Engineer: The surface this nanobody covers is mostly strands and loops on a DUF6894 family protein from Aureimonas sp. SK2.

The target sequence is: MPRFFFHLFDGSEVVSDPEGMELAGLCEAKTEARADCRGFAVEELRSGRPFPIWSAVEICDGDGRVVHREWCRSLIPMTPIDHLRDPVAAEDAQRQAARGSRPGAGS

The starting binder is: QVQLVESGGGLVQPGGSLRLSCAASGFTSNIVSVAWFRQAPGKEREGVSWLLVPGGHPTYVDSVKDRFTISRHNANNTVYLQMNMLKPEDTAIYYCAADDPSTLSGDVDDMAYWGQGTQVTVSS

Modelled complex:
Amino acid sequence: MPRFFFHLFDGSEVVSDPEGMELAGLCEAKTEARADCRGFAVEELRSGRPFPIWSAVEICDGDGRVVHREWCRSLIPMTPIDHLRDPVAAEDAQRQAARGSRPGAGS
Amino acid sequence: QVQLVESGGGLVQPGGSLRLSCAASGFTSNIVSVAWFRQAPGKEREGVSWLLVPGGHPTYVDSVKDRFTISRHNANNTVYLQMNMLKPEDTAIYYCAADDPSTLSGDVDDMAYWGQGTQVTVSS
């Protein structure tokens, strides 16, 4: 099984993984990296620090190639809440956007 | 309108040096990740060097480590690859690739922006 290395980029420095982990493939490695990102983000928030939007877990293979970066930012929901206007209108716009339609009447 | 333009390729003897440049323009925000890839004839494109811009953290594939240096000029979104002790197996088209905050994909082979490539030939 290939070995993958999970280096934490904390926004300024890299904490290297000298041991790595044998995994079946890159899909499994991405799953591990996402779990590591989540753990780091939780620790930062518990310590009163900001969500680490510029942090990532960098996956390297056995040849030293960077094969994936799991950005902690990817943990943030991708659908923004629009509450700058009437909540009913915002809900309708969100529903229409999810269907690929232009905003219209309805709820 | 986002453009990456590579330059600095050419023909060089084994043991020689070249410096590649990647000039970036048209970005609406700061570049956060840059990489150099290469593709030799008959081979798949492979990454050789990566730079995480916010920390200046470089990464290299083992085959080019200690021979290649990736760097960035602070003022102008230009990224360099200094290639020393060049070998015939370094012969390839070299591509610059980049992401910014709006395009972070996670897959380094799936970067959002690519240059046209510059040929490096190391003749034996």

Analyst: Numbering runs sequentially along each chain, with no antibody scheme. The binder's CDR3 lies along the target strand from Val67 to Trp71, while CDR1 and CDR2 meet target Phe9, Trp54 and Arg69. All structures and binding changes here are computed, not measured.

Engineer: The starting binder is our baseline. After Leu51→Pro, Leu52→Ile and Val108→Ala, does binding go down?

Analyst: Yes, predicted binding goes down. In CDR2, Leu51 grazes target Arg69, and Leu52 rests against target Phe9, Arg69 and Trp71. In CDR3, Val108 covers target Val66 through Arg69. The new design has no reliable pose. Proline may distort the backbone and alanine may leave a gap, but their effects cannot be separated.

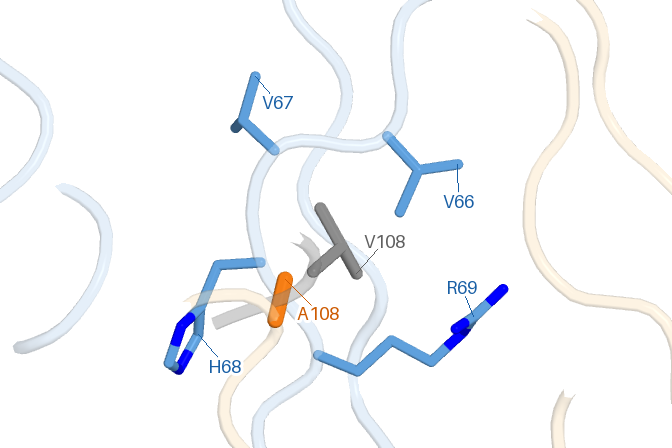
Binder Val108→Ala beside target Val66 through Arg69, with the old side chain gray, the new one orange and target residues blue. These views use one predicted model apiece and draw its polar contacts as dashes; only those that persist from model to model count as bonds in the text.

Engineer: Judge the design with Asp99→Glu, Ser102→Gly and Ala112→Asp: does binding drop?

Analyst: Yes, it is predicted to drop. None of these CDR3 positions touches the target steadily in the baseline, and the new placement is uncertain, so contacts do not explain the loss.

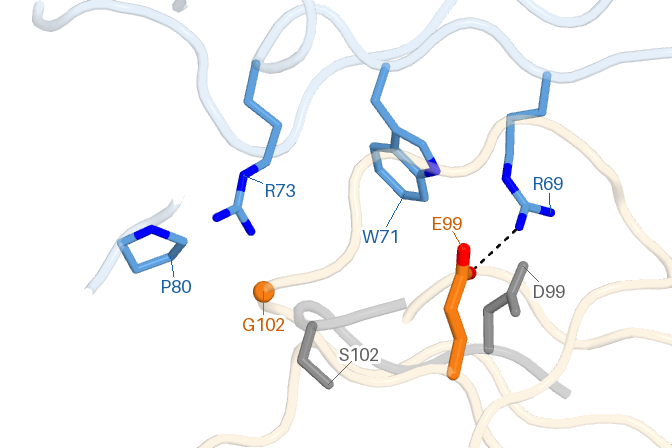
Binder Asp99→Glu and Ser102→Gly, with target Arg69, Trp71 and Arg73.

Engineer: Would Ser33→Tyr strengthen the binder's grip?

Analyst: No, it weakens the modelled grip. Ser33 in CDR1 hydrogen-bonds to target Arg69. The tyrosine cannot be placed with confidence; its much larger ring may be hard to fit among the present neighbours.

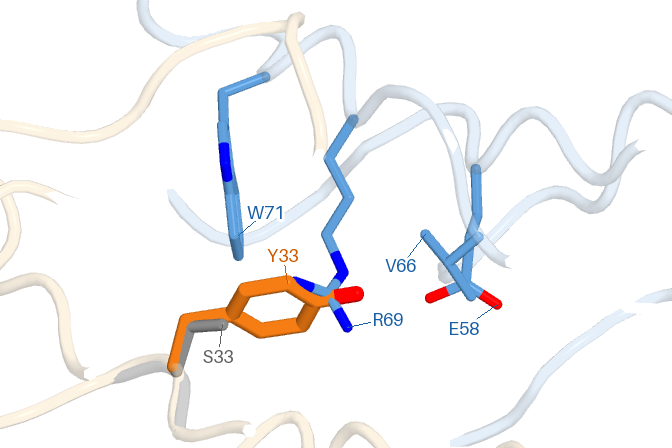
Binder Ser33→Tyr, with target Glu58, Arg69 and Trp71.

Engineer: Is Asp99→Glu alone a gain or a loss?

Analyst: A predicted loss. This CDR3 replacement keeps the charge and lengthens the side chain by one carbon. With no steady contact beforehand and no dependable pose afterwards, the cause is unclear.

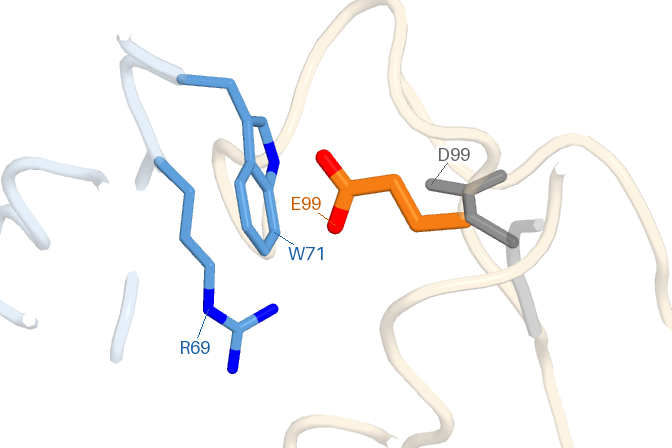
Binder Asp99→Glu, with target Arg69 and Trp71.

Engineer: After Ser33→Ala, Leu52→Phe and Pro54→Leu, does binding go down?

Analyst: Yes, computed binding falls. Alanine lacks the hydroxyl that Ser33 offers target Arg69. Phenylalanine adds bulk where Leu52 meets target Phe9 and Trp71, and leucine replaces a rigid CDR2 proline that brushes target Phe9 and Gly11. Any of these could matter, and the new contacts are unresolved.

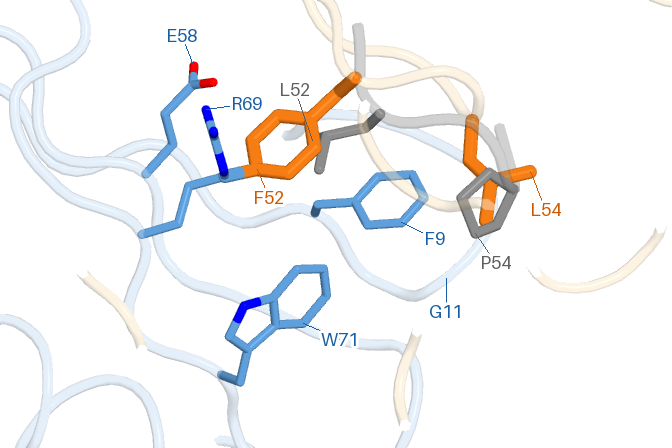
Binder Leu52→Phe and Pro54→Leu, with target Phe9, Gly11, Arg69 and Trp71.

Engineer: Judge His57→Arg, Pro101→Leu and Val108→Tyr together: does binding drop?

Analyst: Yes, it drops in the prediction. His57 in CDR2 leans on target Val14. Pro101 in CDR3 sits against target Trp54, with a backbone hydrogen bond to target Arg73, and binder Val108 lies along the strand. No clear pose emerges, and the larger side chains may together crowd these contacts.

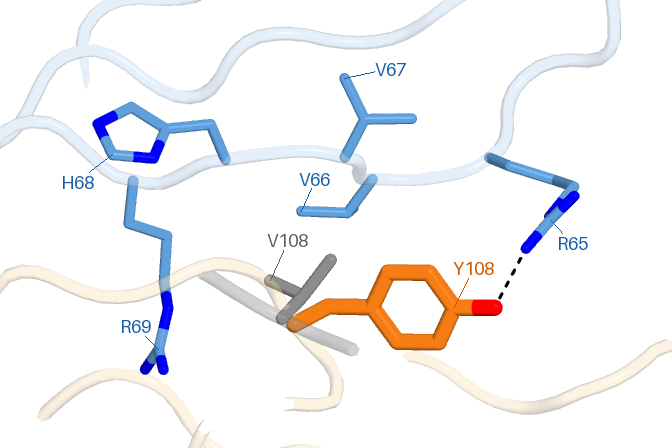
Binder Val108→Tyr, with target Arg65 through Arg69.

Engineer: Would Ser33→Asp strengthen the grip?

Analyst: No, the grip is expected to weaken. Aspartate could in principle turn serine's hydrogen bond with target Arg69 into a salt bridge, but no trustworthy pose supports that. An opposite charge is apparently not enough here.

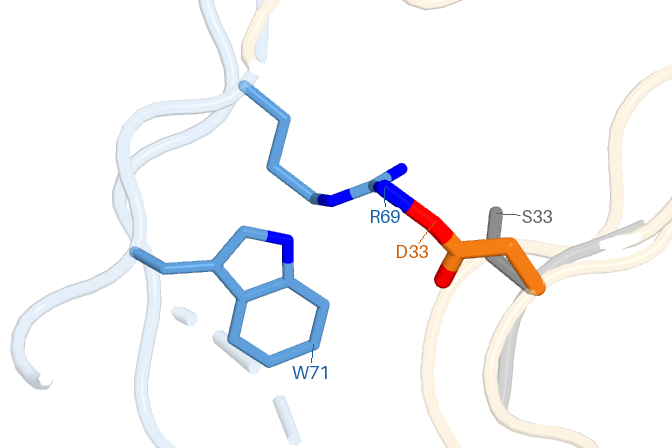
Binder Ser33→Asp, with target Arg69 and Trp71.

Engineer: Is the design with Ser33→Tyr, Leu52→Ile and Asp110→Glu a gain or a loss?

Analyst: A predicted gain, and it becomes the baseline. Binder Tyr33 keeps the hydrogen bond to target Arg69 and adds packing against that residue and Trp71. Ile52 retains leucine's partners, while Glu110 in CDR3, like the aspartate, has no steady contact. Binder His57 and Thr59 gain hydrogen bonds to target Glu58 and Arg69 respectively. Binder Trp50 loses contact with target Arg65 and Val66, and binder Asp62 loses its backbone bond to target Asp63.

Since Tyr33 alone does worse, its benefit seems to depend on context. Isoleucine's different branching may make room for the ring, though no single replacement can take the credit.

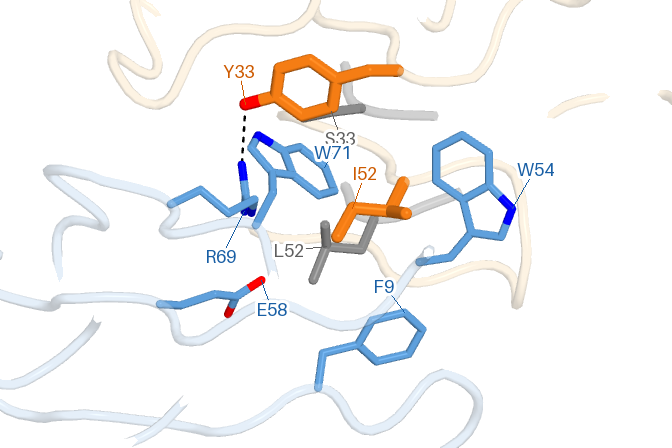
Binder Leu52→Ile and Ser33→Tyr, with target Phe9, Glu58, Arg69 and Trp71.

Engineer: After His57→Ala on this baseline, does binding go down?

Analyst: Yes, predicted binding falls sharply. His57 now touches target Phe9, Val14 and Glu58 and hydrogen-bonds to the last. Alanine offers neither a ring nor a polar side chain, which probably explains the loss, although its pose is uncertain.

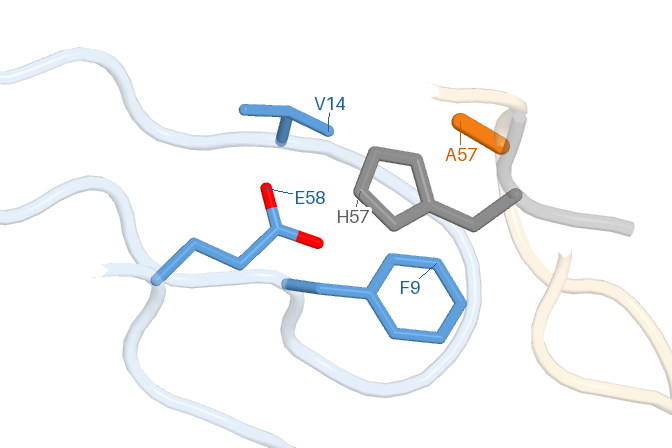
Binder His57→Ala, with target Phe9, Val14 and Glu58.

Engineer: Judge Gly55→Leu, Thr59→Met and Val108→Ala: does binding drop?

Analyst: Yes, modelled binding drops steeply. In CDR2, Gly55 skims target Phe9 and Gly11, while Thr59 touches target Val66 and hydrogen-bonds to Arg69. Methionine lacks threonine's hydroxyl, and alanine offers less surface than Val108 to target Val66 through His68. The design has no settled placement, and the blame may be shared.

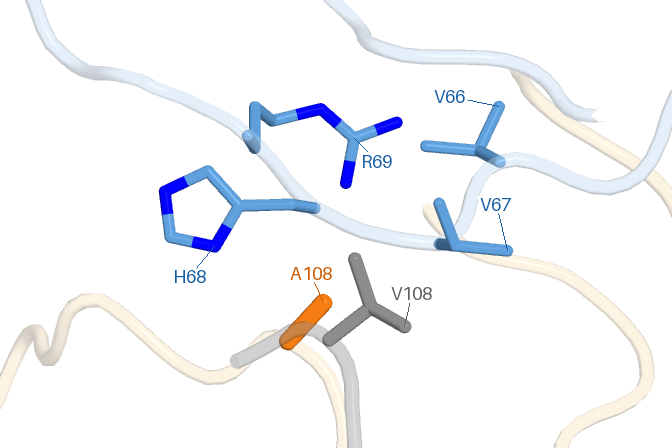
Binder Val108→Ala, with target Val66 through Arg69.

Engineer: Would Ala112→Asp alone strengthen the grip?

Analyst: Yes, it greatly strengthens predicted binding and joins the baseline. Neither side chain at this CDR3 position touches the target steadily, but the pose shifts. Binder Val32 reaches target Trp71, and framework Glu46 forms a salt bridge with target Arg65. Binder Tyr33 moves its hydrogen bond from target Arg69 to Glu58, which binder His57 releases. The benefit therefore seems indirect, perhaps through the shape of CDR3. The same replacement appears earlier in a losing group, so a group's result does not judge each member.

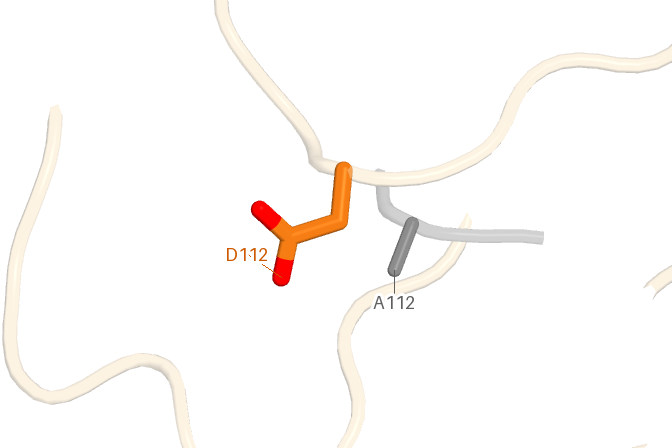
Binder Ala112→Asp, with no target residue near enough to be drawn.

Engineer: Is Met111→Tyr a gain or a loss?

Analyst: A large computed loss. Met111 in CDR3 has no lasting target contact, and the new design cannot be positioned reliably, so contacts give no explanation. Methionine might support the loop from within.

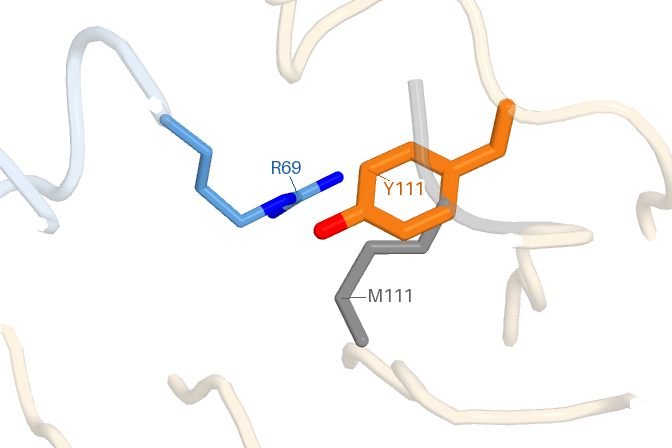
Binder Met111→Tyr, with target Arg69.

Engineer: After Ile31→Leu, His57→Tyr and Ser102→Gly, does binding go down?

Analyst: Yes, it is predicted to fall a long way. Tyr57 touches target Phe9 and Val14 as histidine does, position 31 in CDR1 still has no steady partner, and Gly102 just grazes target Arg73. Such similar contacts neither explain the loss nor single out a replacement.

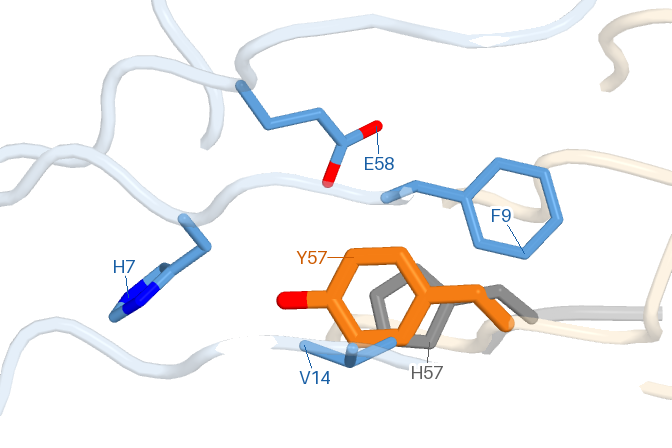
Binder His57→Tyr, with target His7, Phe9, Val14 and Glu58.

Engineer: Judge Tyr33→His: does binding drop?

Analyst: Yes, expected binding drops heavily. Tyr33 lies against target Arg69 while hydrogen-bonding to target Glu58. Histidine is also aromatic and polar, but may be too short to do both jobs. Its own contacts are undetermined.

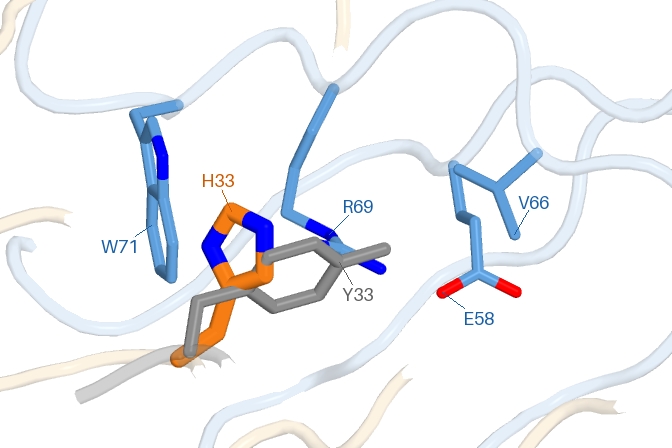
Binder Tyr33→His, with target Glu58, Arg69 and Trp71.

Engineer: Would Asp107→Tyr strengthen the grip?

Analyst: No, the modelled grip is far weaker. Asp107 in CDR3 makes a salt bridge with target Lys30 and hydrogen-bonds to target His68 through both side chain and backbone. The design finds no convincing pose, plausibly because a bulky neutral ring cannot replace that compact charged anchor.

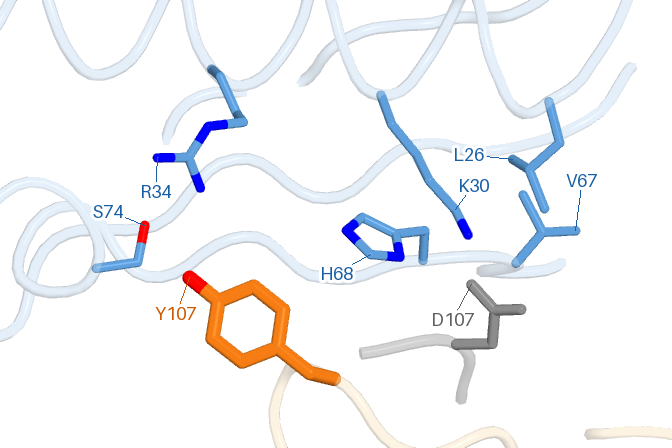
Binder Asp107→Tyr, with target Leu26, Lys30 and His68.

Engineer: Are Gly55→Phe, Asp107→Ala and Val108→Ala together a gain or a loss?

Analyst: A large predicted loss. The alanines remove the charge facing target Lys30 and trim the side chain covering target Val66 through His68. Phenylalanine adds bulk near target Phe9 and Gly11. Each could contribute, but the resulting arrangement is uncertain.

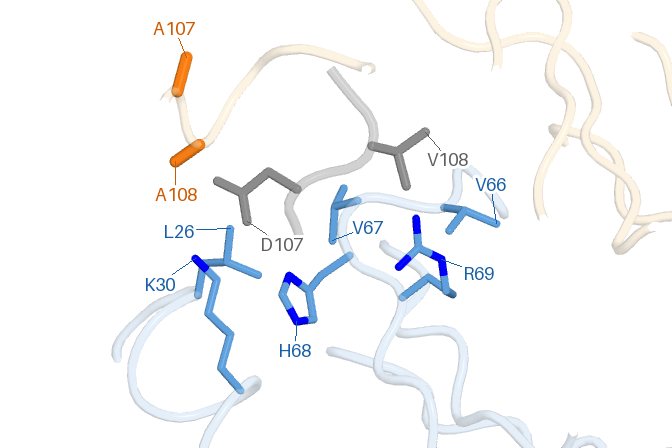
Binder Val108→Ala and Asp107→Ala, with target Lys30 and Val66 through Arg69.

Engineer: After Gly55→Leu alone, does binding go down?

Analyst: Yes, computed binding falls sharply. Gly55 only brushes target Phe9 and Gly11, yet leucine leaves no credible pose. The CDR2 turn may need backbone angles that favor glycine, or may lack room for a large side chain.

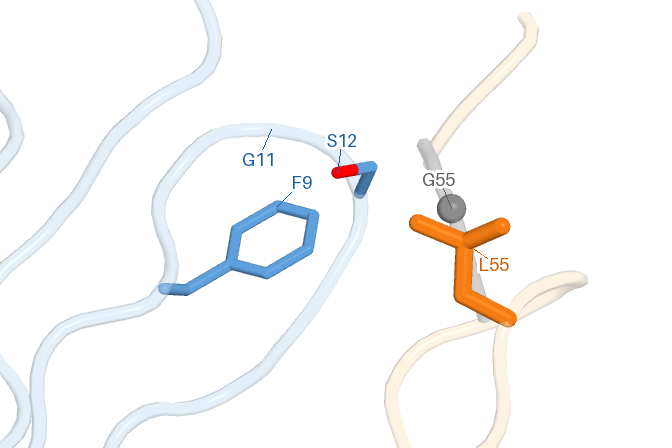
Binder Gly55→Leu, with target Phe9, Gly11 and Ser12.

Engineer: Judge Ser105→Arg: does binding drop?

Analyst: No, predicted binding holds about steady, and the baseline keeps serine. Ser105 in CDR3 rests against target Glu70, whereas Arg105 makes a backbone hydrogen bond to target Arg69. No salt bridge with Glu70 appears, so the added charge seems to offer little.

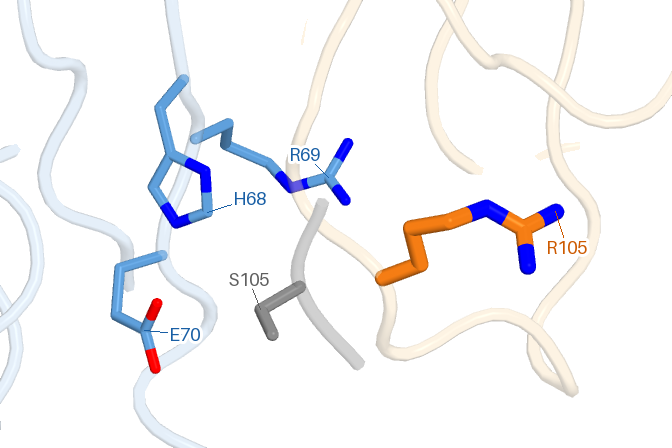
Binder Ser105→Arg, with target His68, Arg69 and Glu70.

Engineer: Which design is best overall?

Analyst: The one carrying Ser33→Tyr, Leu52→Ile, Asp110→Glu and Ala112→Asp. It is predicted to bind far better than the start, with moderate confidence in its interface.

Its sequence is: QVQLVESGGGLVQPGGSLRLSCAASGFTSNIVYVAWFRQAPGKEREGVSWLIVPGGHPTYVDSVKDRFTISRHNANNTVYLQMNMLKPEDTAIYYCAADDPSTLSGDVDEMDYWGQGTQVTVSS

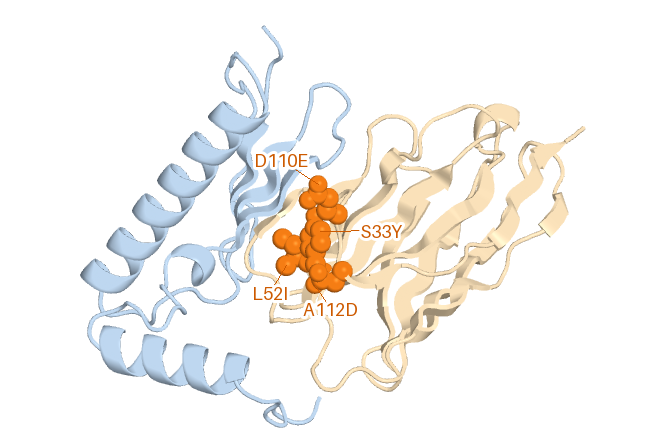
The whole final complex, with the target pale blue, the binder pale orange and side chains that differ from the start as orange spheres.

Engineer: What does this target want from a binder?

Analyst: The predictions favor a CDR3 that pairs with the target's strand backbone, with binder Leu104, Gly106 and Val108 bonding to target Trp71, Arg69 and Val67 respectively. They favor a compact acid at binder position 107, facing target Lys30 and His68. Val108 supplies nonpolar packing beside it, though its replacements all come in groups.

In the binder's other loops, they favor Tyr33 spanning target Glu58 and Arg69, hydrophobic Ile52 against target Phe9 and Trp71, and the His57 ring against target Phe9 and Val14. Tyr33 is best kept with Ile52 and Glu110, since their gain comes as a set. Binder Asp112 helps without a steady contact of its own.

They argue against shortening Tyr33 to histidine, stripping the ring from His57, or trading Asp107 for a neutral ring. They also disfavor leucine at binder position 55, glutamate at 99 and tyrosine at 111, so a position with little target contact is not necessarily free to change.